We start from a 67-residue minibinder that lays two of its strands alongside strands of its target, a dioxygenase from Methylobacterium pseudosasicola. Every structure and outcome here is a computed prediction, untested by experiment.

The target sequence is MCVLTPQSIEGPFYVDPKLVRIDITEGRDGIPLRLRLRVIHAGPCTPVADARIDIWHCDARGLYSGYPGQGDDRSIDTSGQTFLRGTQTTDSEGCATFDTIYPGLIGPHGVVQG

The starting binder is MIYLAVVDKNGREILVRITEISKKKGKLILKAEILNLGDEKINFKEQLDPKVGGLKIEIEAVEEEEQ

Modelled complex:
Amino acid sequence: MCVLTPQSIEGPFYVDPKLVRIDITEGRDGIPLRLRLRVIHAGPCTPVADARIDIWHCDARGLYSGYPGQGDDRSIDTSGQTFLRGTQTTDSEGCATFDTIYPGLIGPHGVVQG
Amino acid sequence: MIYLAVVDKNGREILVRITEISKKKGKLILKAEILNLGDEKINFKEQLDPKVGGLKIEIEAVEEEEQ
Repeated sequence: MCVLTPQSIEGPFYVDPKLVRIDITEGRDGIPLRLRLRVIHAGPCTPVADARIDIWHCDARGLYSGYPGQGDDRSIDTSGQTFLRGTQTTDSEGCATFDTIYPGLIGPHGVVQG
Repeated sequence: MIYLAVVDKNGREILVRITEISKKKGKLILKAEILNLGDEKINFKEQLDPKVGGLKIEIEAVEEEEQ
């Protein structure tokens, strides 16, 4: 059963955890997912080194780290936690990688709120 | 949804939202959109081959290796 919560309109829940890391899971349960990114200049198609990439998303239950007032009745508080947040800097080939998990349990056809 | 904020050294910021990850024919397929950054050049027509403000961002979901 998918759990639909009232929408939070406050945007993407970004917090800079100040954690430069590939594996952002902190051991949370979830289906493993590796994301590989490459940033390039569109014109010359050359790599963009030293670009900062921040990633963040909710866990398999739809909870973001670092925020109070989550869950169906806004009772869940993850303040001070940093799971599923991280930073990488692109290398000389313009590449960066994150090891994470799929966000949220799957909704009507495989996606719930992220 | 997975959010990615990409910032180059010149301060250009691109915000990407991955909205769906599914598996078809043994491959992972991503659906993603570029969120509005207040620059009309980066609207949604670049979603499948995201190219924003002189930057191109390629994103690949990699299937876990067999055990």

The binder's first strand, through Y3, A5 and V7, makes backbone hydrogen bonds to target W56, D54 and R52. Its sixth strand, through K56, E58, E60 and V62, does the same with target I40, R38, R36 and R34. Binder I2, L4, V6 and I59 meanwhile rest against a hydrophobic surface that includes target L35, L37, V39, I53 and I55. Each mutant is built on the current lead, the best design so far, and mutations always refer to the binder.

Compared with the starting design, the mutant carrying L4I+E58W+I59V shows a predicted loss of affinity. Binder position 4 gives up target F98, the pose shifts, and binder I18 leaves target L35 as binder I57 meets target V39. The tryptophan keeps the backbone bond to target R38, and the valine still reaches target L37. We cannot single out one mutation as the cause.

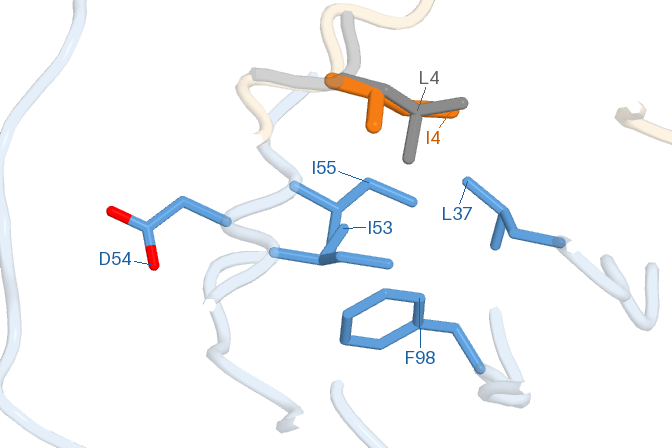
L4I is shown near target L37, I55 and F98, with the old side chain gray, the new one orange and target residues blue. In every panel, a dashed line is a polar contact in that particular model; the text follows the consensus of the predictions, so the two can differ.

According to the prediction, Y3I+V6I+I57V makes the binder worse at holding the target. Binder Y3 lies against target P12 and W56, whereas isoleucine there finds no lasting contact. Position 6 loses target V39 and I53, position 57 stays marginal, and the binder sits differently altogether. The aromatic ring may be an anchor, though this mutant does not isolate it.

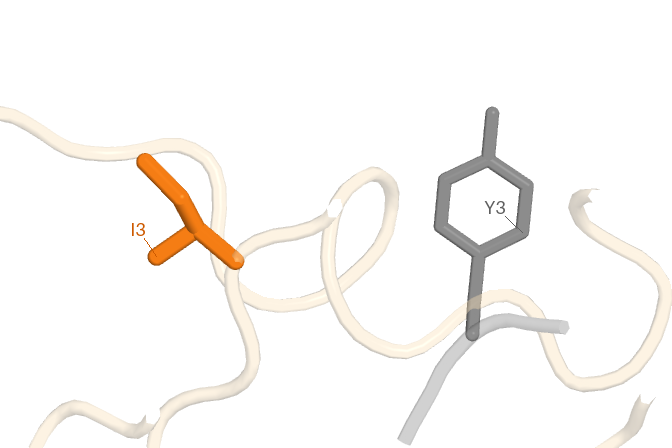
Y3I is shown with the old binder laid onto the new pose and no target residue close enough to draw.

When V62Q is introduced into the current lead, predicted binding is essentially unchanged. Glutamine gives up valine's packing against target R34 and R36 but keeps the backbone bond to R34, which suggests that this packing is dispensable.

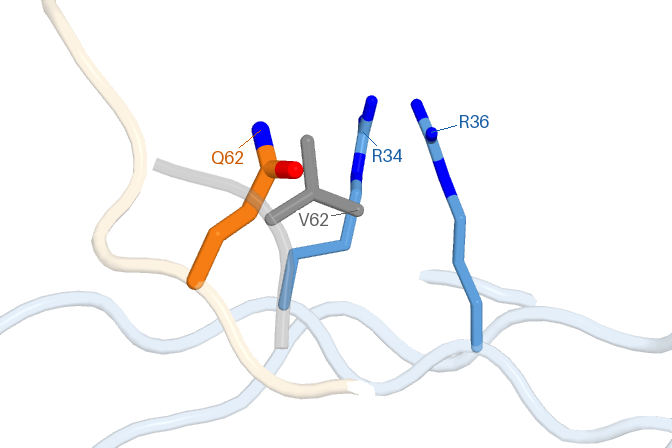
V62Q is shown beside target R34 and R36.

The thing to know about E58Q is that it weakens the modelled interaction. The backbone bond to target R38 survives, but the pose shifts and binder L15 comes off target W56. Glutamine is about the size of glutamate without its charge, so attraction to the arginine plausibly matters, even with no steady salt bridge at this stage.

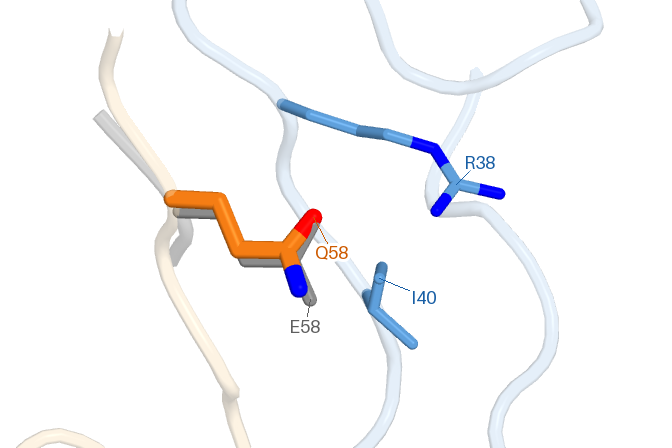
E58Q is shown beside target R38 and I40.

Against the current lead, still the starting design, E64L shows a gain in predicted affinity. The glutamate only grazes target P32. Leucine makes a backbone hydrogen bond to it and settles against target P32, L33, R34 and D99. Elsewhere, binder E63 gains a hydrogen bond to target Y102 and binder I57 meets target L37 and V39, while binder I18 and V62 lose packing. Removing a negative charge near target D99 may let this loop lie down. This mutant becomes the current lead.

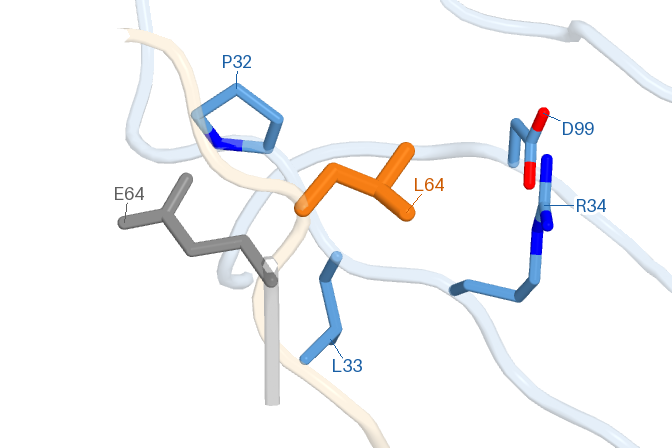
E64L is shown with target P32, L33, R34 and D99.

The prediction has D8K+E63D making the binder far worse at holding the target. Aspartate, a carbon shorter than glutamate, loses the hydrogen bond and packing with target Y102, presumably for lack of reach. Lysine at position 8 loses a faint contact with target V48 and A51, and binder V6 and I57 lose some packing too. Either mutation could be responsible.

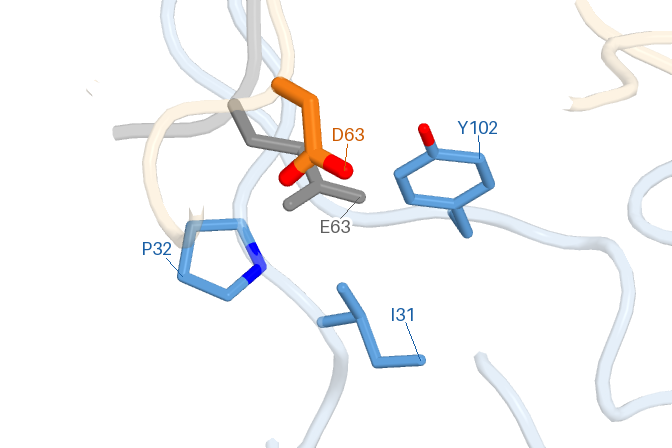
E63D is shown with target I31, P32 and Y102.

When L4I+P50V+V62E goes into the current lead, computed binding improves. Glutamate at 62 keeps the backbone bond to target R34 and adds a salt bridge to target R36. Position 4 loses target I53 and I55, retaining L37. Position 50 has no stable contact before or after, but nearby binder K51 and L55 now reach target A42 and V39, perhaps because removing proline frees the backbone. The credit cannot be divided, and all three mutations carry forward.

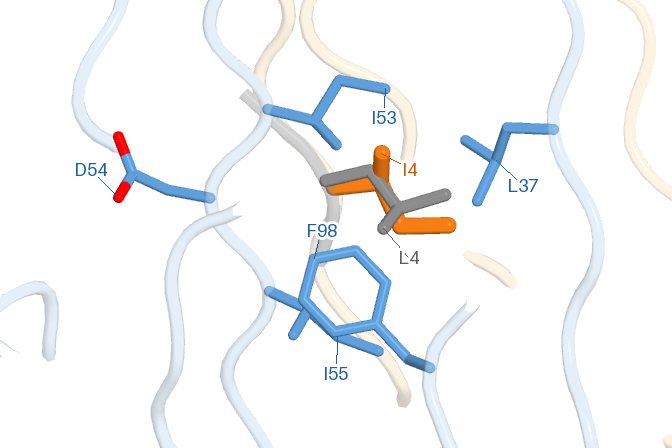
L4I is shown with target L37, I53, I55 and F98.

What D8E+E66V does is weaken the predicted interaction. Valine gives position 66 a new contact with target P32, but position 8 loses its light touch on target V48 and A51, and the binder adopts a different pose. An added hydrophobic contact need not improve the interface as a whole.

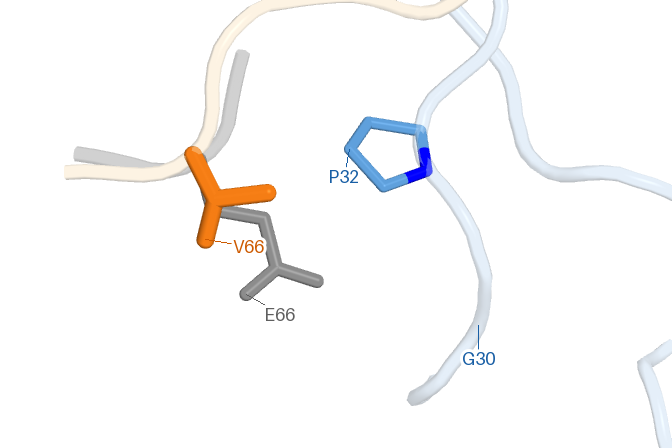
E66V is shown beside target G30 and P32.

In comparison to the current lead, the binder carrying S22E+N43P gains predicted affinity. Neither position holds a lasting contact with the target, before or after, so the contacts do not explain this. Proline might stiffen the binder loop at 43, but that is conjecture. Both mutations join the current lead.

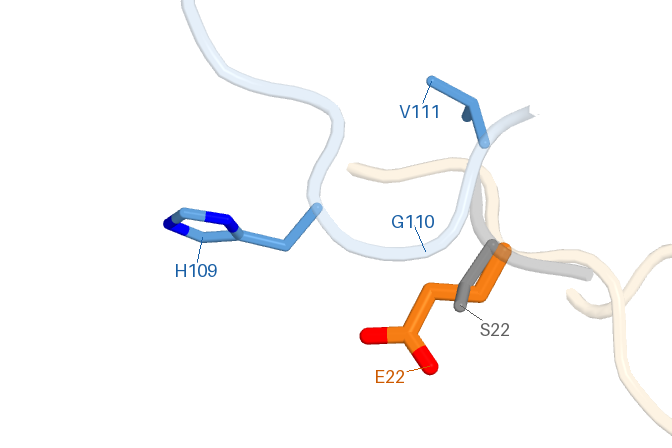
S22E is shown with target H109, G110 and V111.

By the prediction, V7Y+E58A+A61G leaves the binder worse at holding the target. Tyrosine adds packing against target R52, but alanine removes the salt bridge that binder E58 makes with target R38 in the current lead. Binder V6, R12 and K51 also lose target V39, H41 and A42, respectively. Glycine keeps only the same faint contacts at 61 and may loosen the strand. The lost charge fits what we see with E58Q, though it is not isolated here.

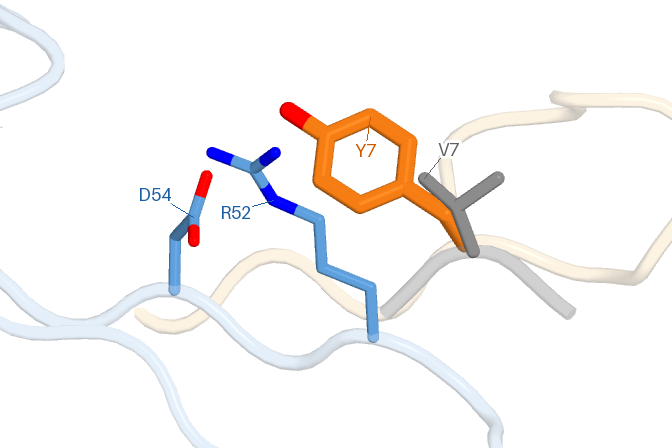
V7Y is shown beside target R52 and D54.

When D8A+E22F is introduced, modelled binding is greatly weakened. Phenylalanine merely brushes target H109, G110 and V111, and alanine loses the slight contacts of binder D8. Although binder L15 gains target W56, binder V6, R12 and K51 again lose target V39, H41 and A42. Every replacement of D8 so far accompanies a loss, so it may help organize this region, but it has never changed alone.

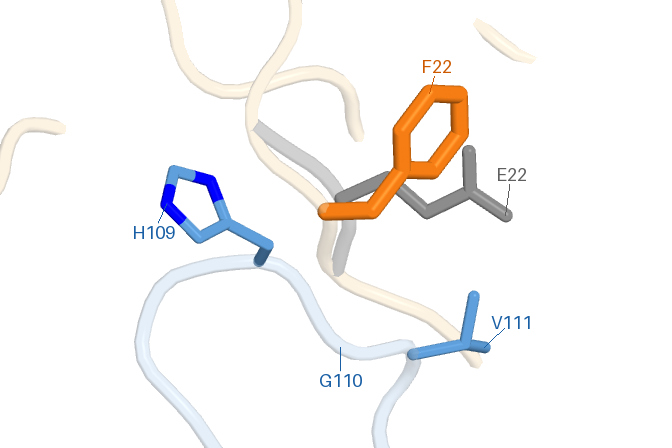
E22F is shown with target H109, G110 and V111.

The point about L55A is that it weakens the predicted interaction. Leucine rests on target V39, whereas alanine only skims target I40 and A42. Binder R12 loses its hydrogen bond to target H41, and binder K51 and K56 come off target A42. The leucine's bulk seems to seat this whole end of the interface.

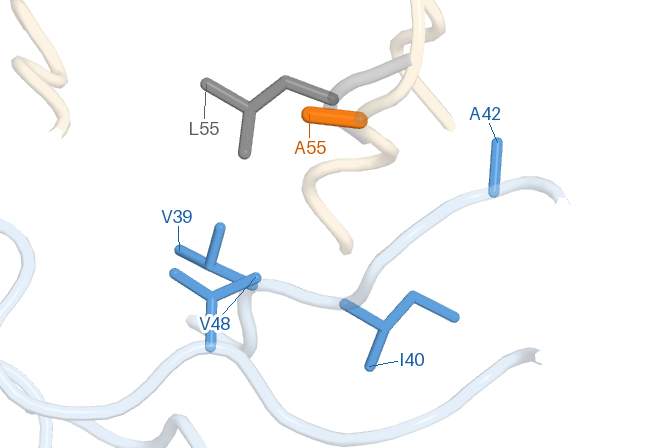
L55A is shown with target V39, I40, A42 and V48.

Relative to the current lead, E22A shows no real change in predicted affinity. Neither side chain engages the target. The glutamate therefore looks unnecessary, which hints that the earlier gain comes from N43P or from losing the serine.

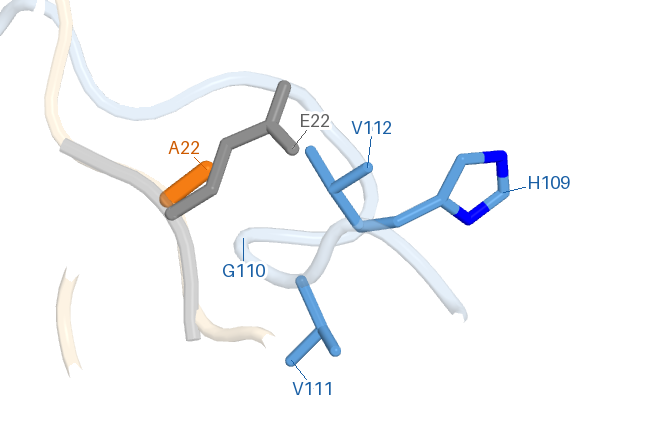
E22A is shown with target H109, G110, V111 and V112.

L35F+E63L is predicted to make the binder worse at holding the target. The new phenylalanine reaches target G11, but leucine at 63 cannot make glutamate's hydrogen bond to target Y102 and loses close packing with both target I31 and Y102. Binder I2 also leaves target P103. Together with the E63D mutant, this suggests that position 63 needs both length and a polar tip.

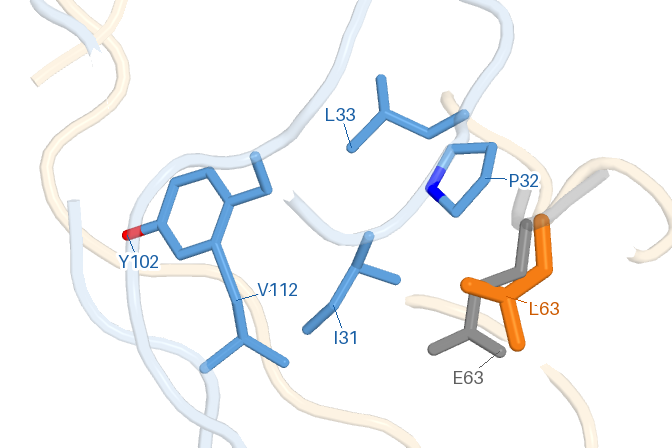
E63L is shown with target I31, P32, L33 and Y102.

With I59E in the current lead, computed binding is much weaker. The side chain still lies against target L37, but the pose shifts and binder K51 loses target A42. The likely cost is pressing a charged group, which prefers water, onto a hydrophobic surface.

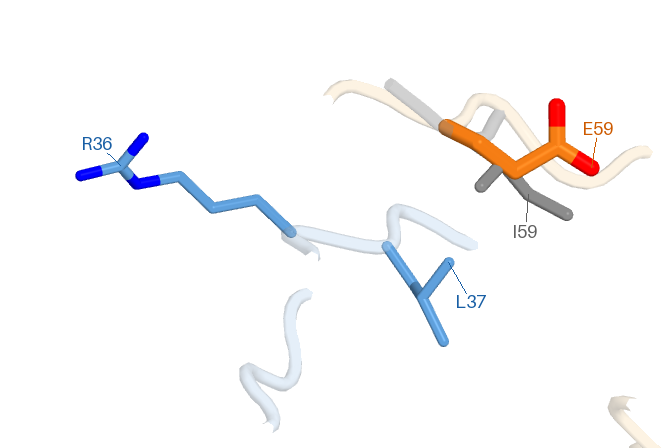
I59E is shown beside target R36 and L37.

The thing to know about D39V+E62Q is that it leaves the predicted interaction about where it is. Binder position 39 loses only a glancing contact with target Q7. Glutamine at 62 keeps the backbone bond to target R34 but drops the salt bridge to target R36. That bridge apparently contributes little, so we should hesitate to credit it for the earlier improvement.

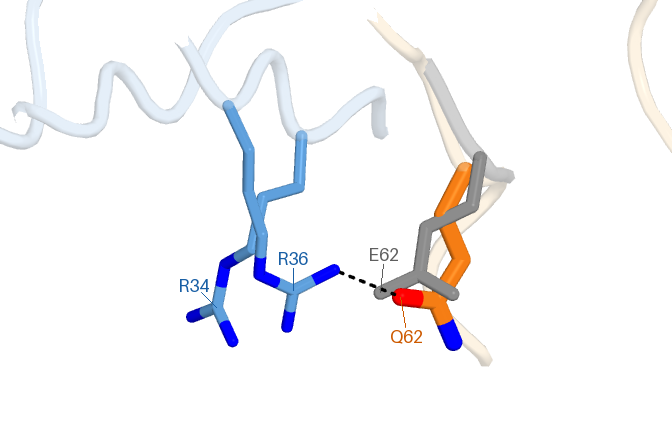
E62Q is shown beside target R34 and R36.

Compared with the current lead, A5E+E13R+K56R shows essentially no change in expected affinity. Glutamate at 5 keeps its backbone bond to target D54 while bringing like charges together. Arginine at 13 adds target S8 to its contact with I9, and arginine at 56 keeps the backbone bond to target I40 but stops packing against it. These effects may be small, or they may cancel.

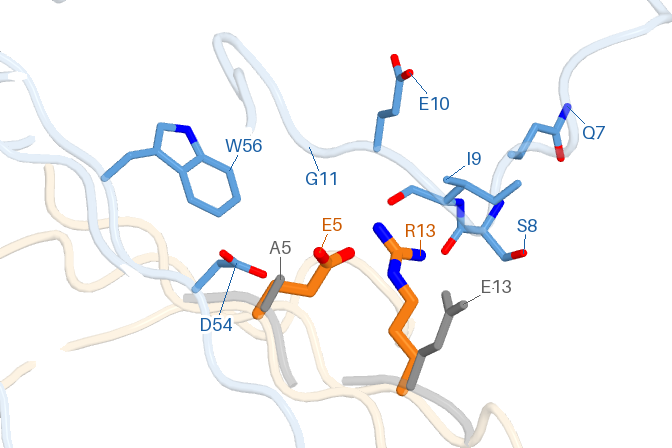
A5E and E13R are shown with target S8, I9, D54 and W56 and their neighbors.

According to the prediction, D39N+L64Q makes the binder no better or worse at holding the target. Asparagine at 39 stays free of the target. Glutamine at 64 loses target L33 but keeps the backbone bond to target P32 and the packing on P32 and R34. The benefit of E64L may thus owe more to removing the charge than to leucine itself.

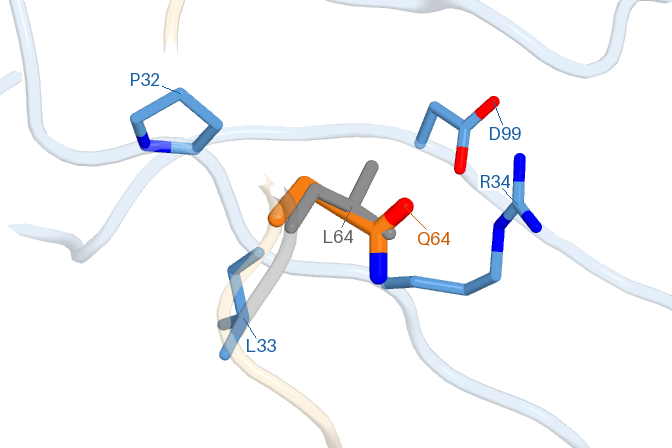
L64Q is shown with target P32, L33, R34 and D99.

When D39H is introduced, predicted binding is left essentially unchanged. Histidine loses aspartate's faint contact with target Q7, as valine and asparagine do, so this binder position appears tolerant.

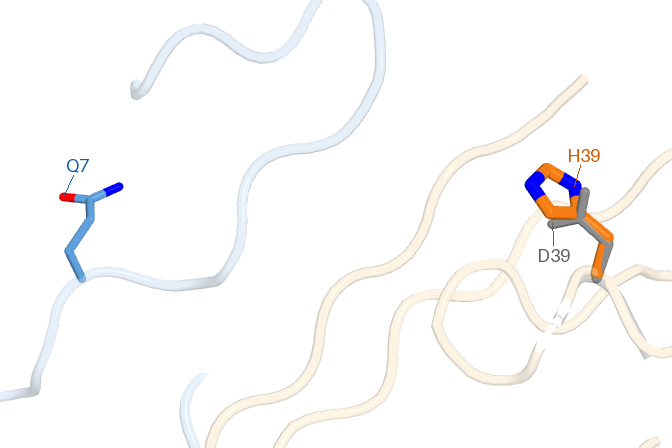
D39H is shown near target Q7.

The best design overall is the starting binder with L4I+S22E+N43P+P50V+V62E+E64L. It is predicted to bind far better than the start, and its interface is modelled with confidence.

Its sequence is MIYIAVVDKNGREILVRITEIEKKKGKLILKAEILNLGDEKIPFKEQLDVKVGGLKIEIEAEELEEQ

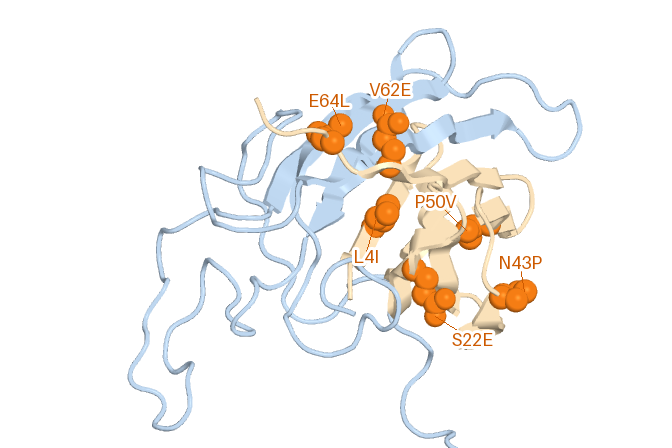
The final complex shows the target in pale blue, the binder in pale orange and the side chains that differ from the start as orange spheres.

So what does this target want? The predictions favor two binder strands paired with the target's backbone, through positions 3, 5 and 7 and positions 56, 58, 60 and 62. They favor hydrophobic side chains at binder positions 2, 4, 6, 55, 57 and 59, covering the surface around target L35, L37 and V39. The clearest evidence is for leucine's bulk at 55 and against a negative charge at 59, and tyrosine at 3 is probably worth keeping against target P12 and W56.

Around that core, they favor glutamate at 58 facing target R38, probably glutamate at 63 reaching target Y102, and an uncharged residue such as leucine or glutamine at 64 beside target P32. Binder positions 39 and 62 accept several side chains, and 22 accepts alanine as readily as glutamate. The predictions argue against shrinking 55, neutralizing 58 or placing glutamate at 59 or 64, and they suggest caution in replacing binder D8, however little of the target it touches.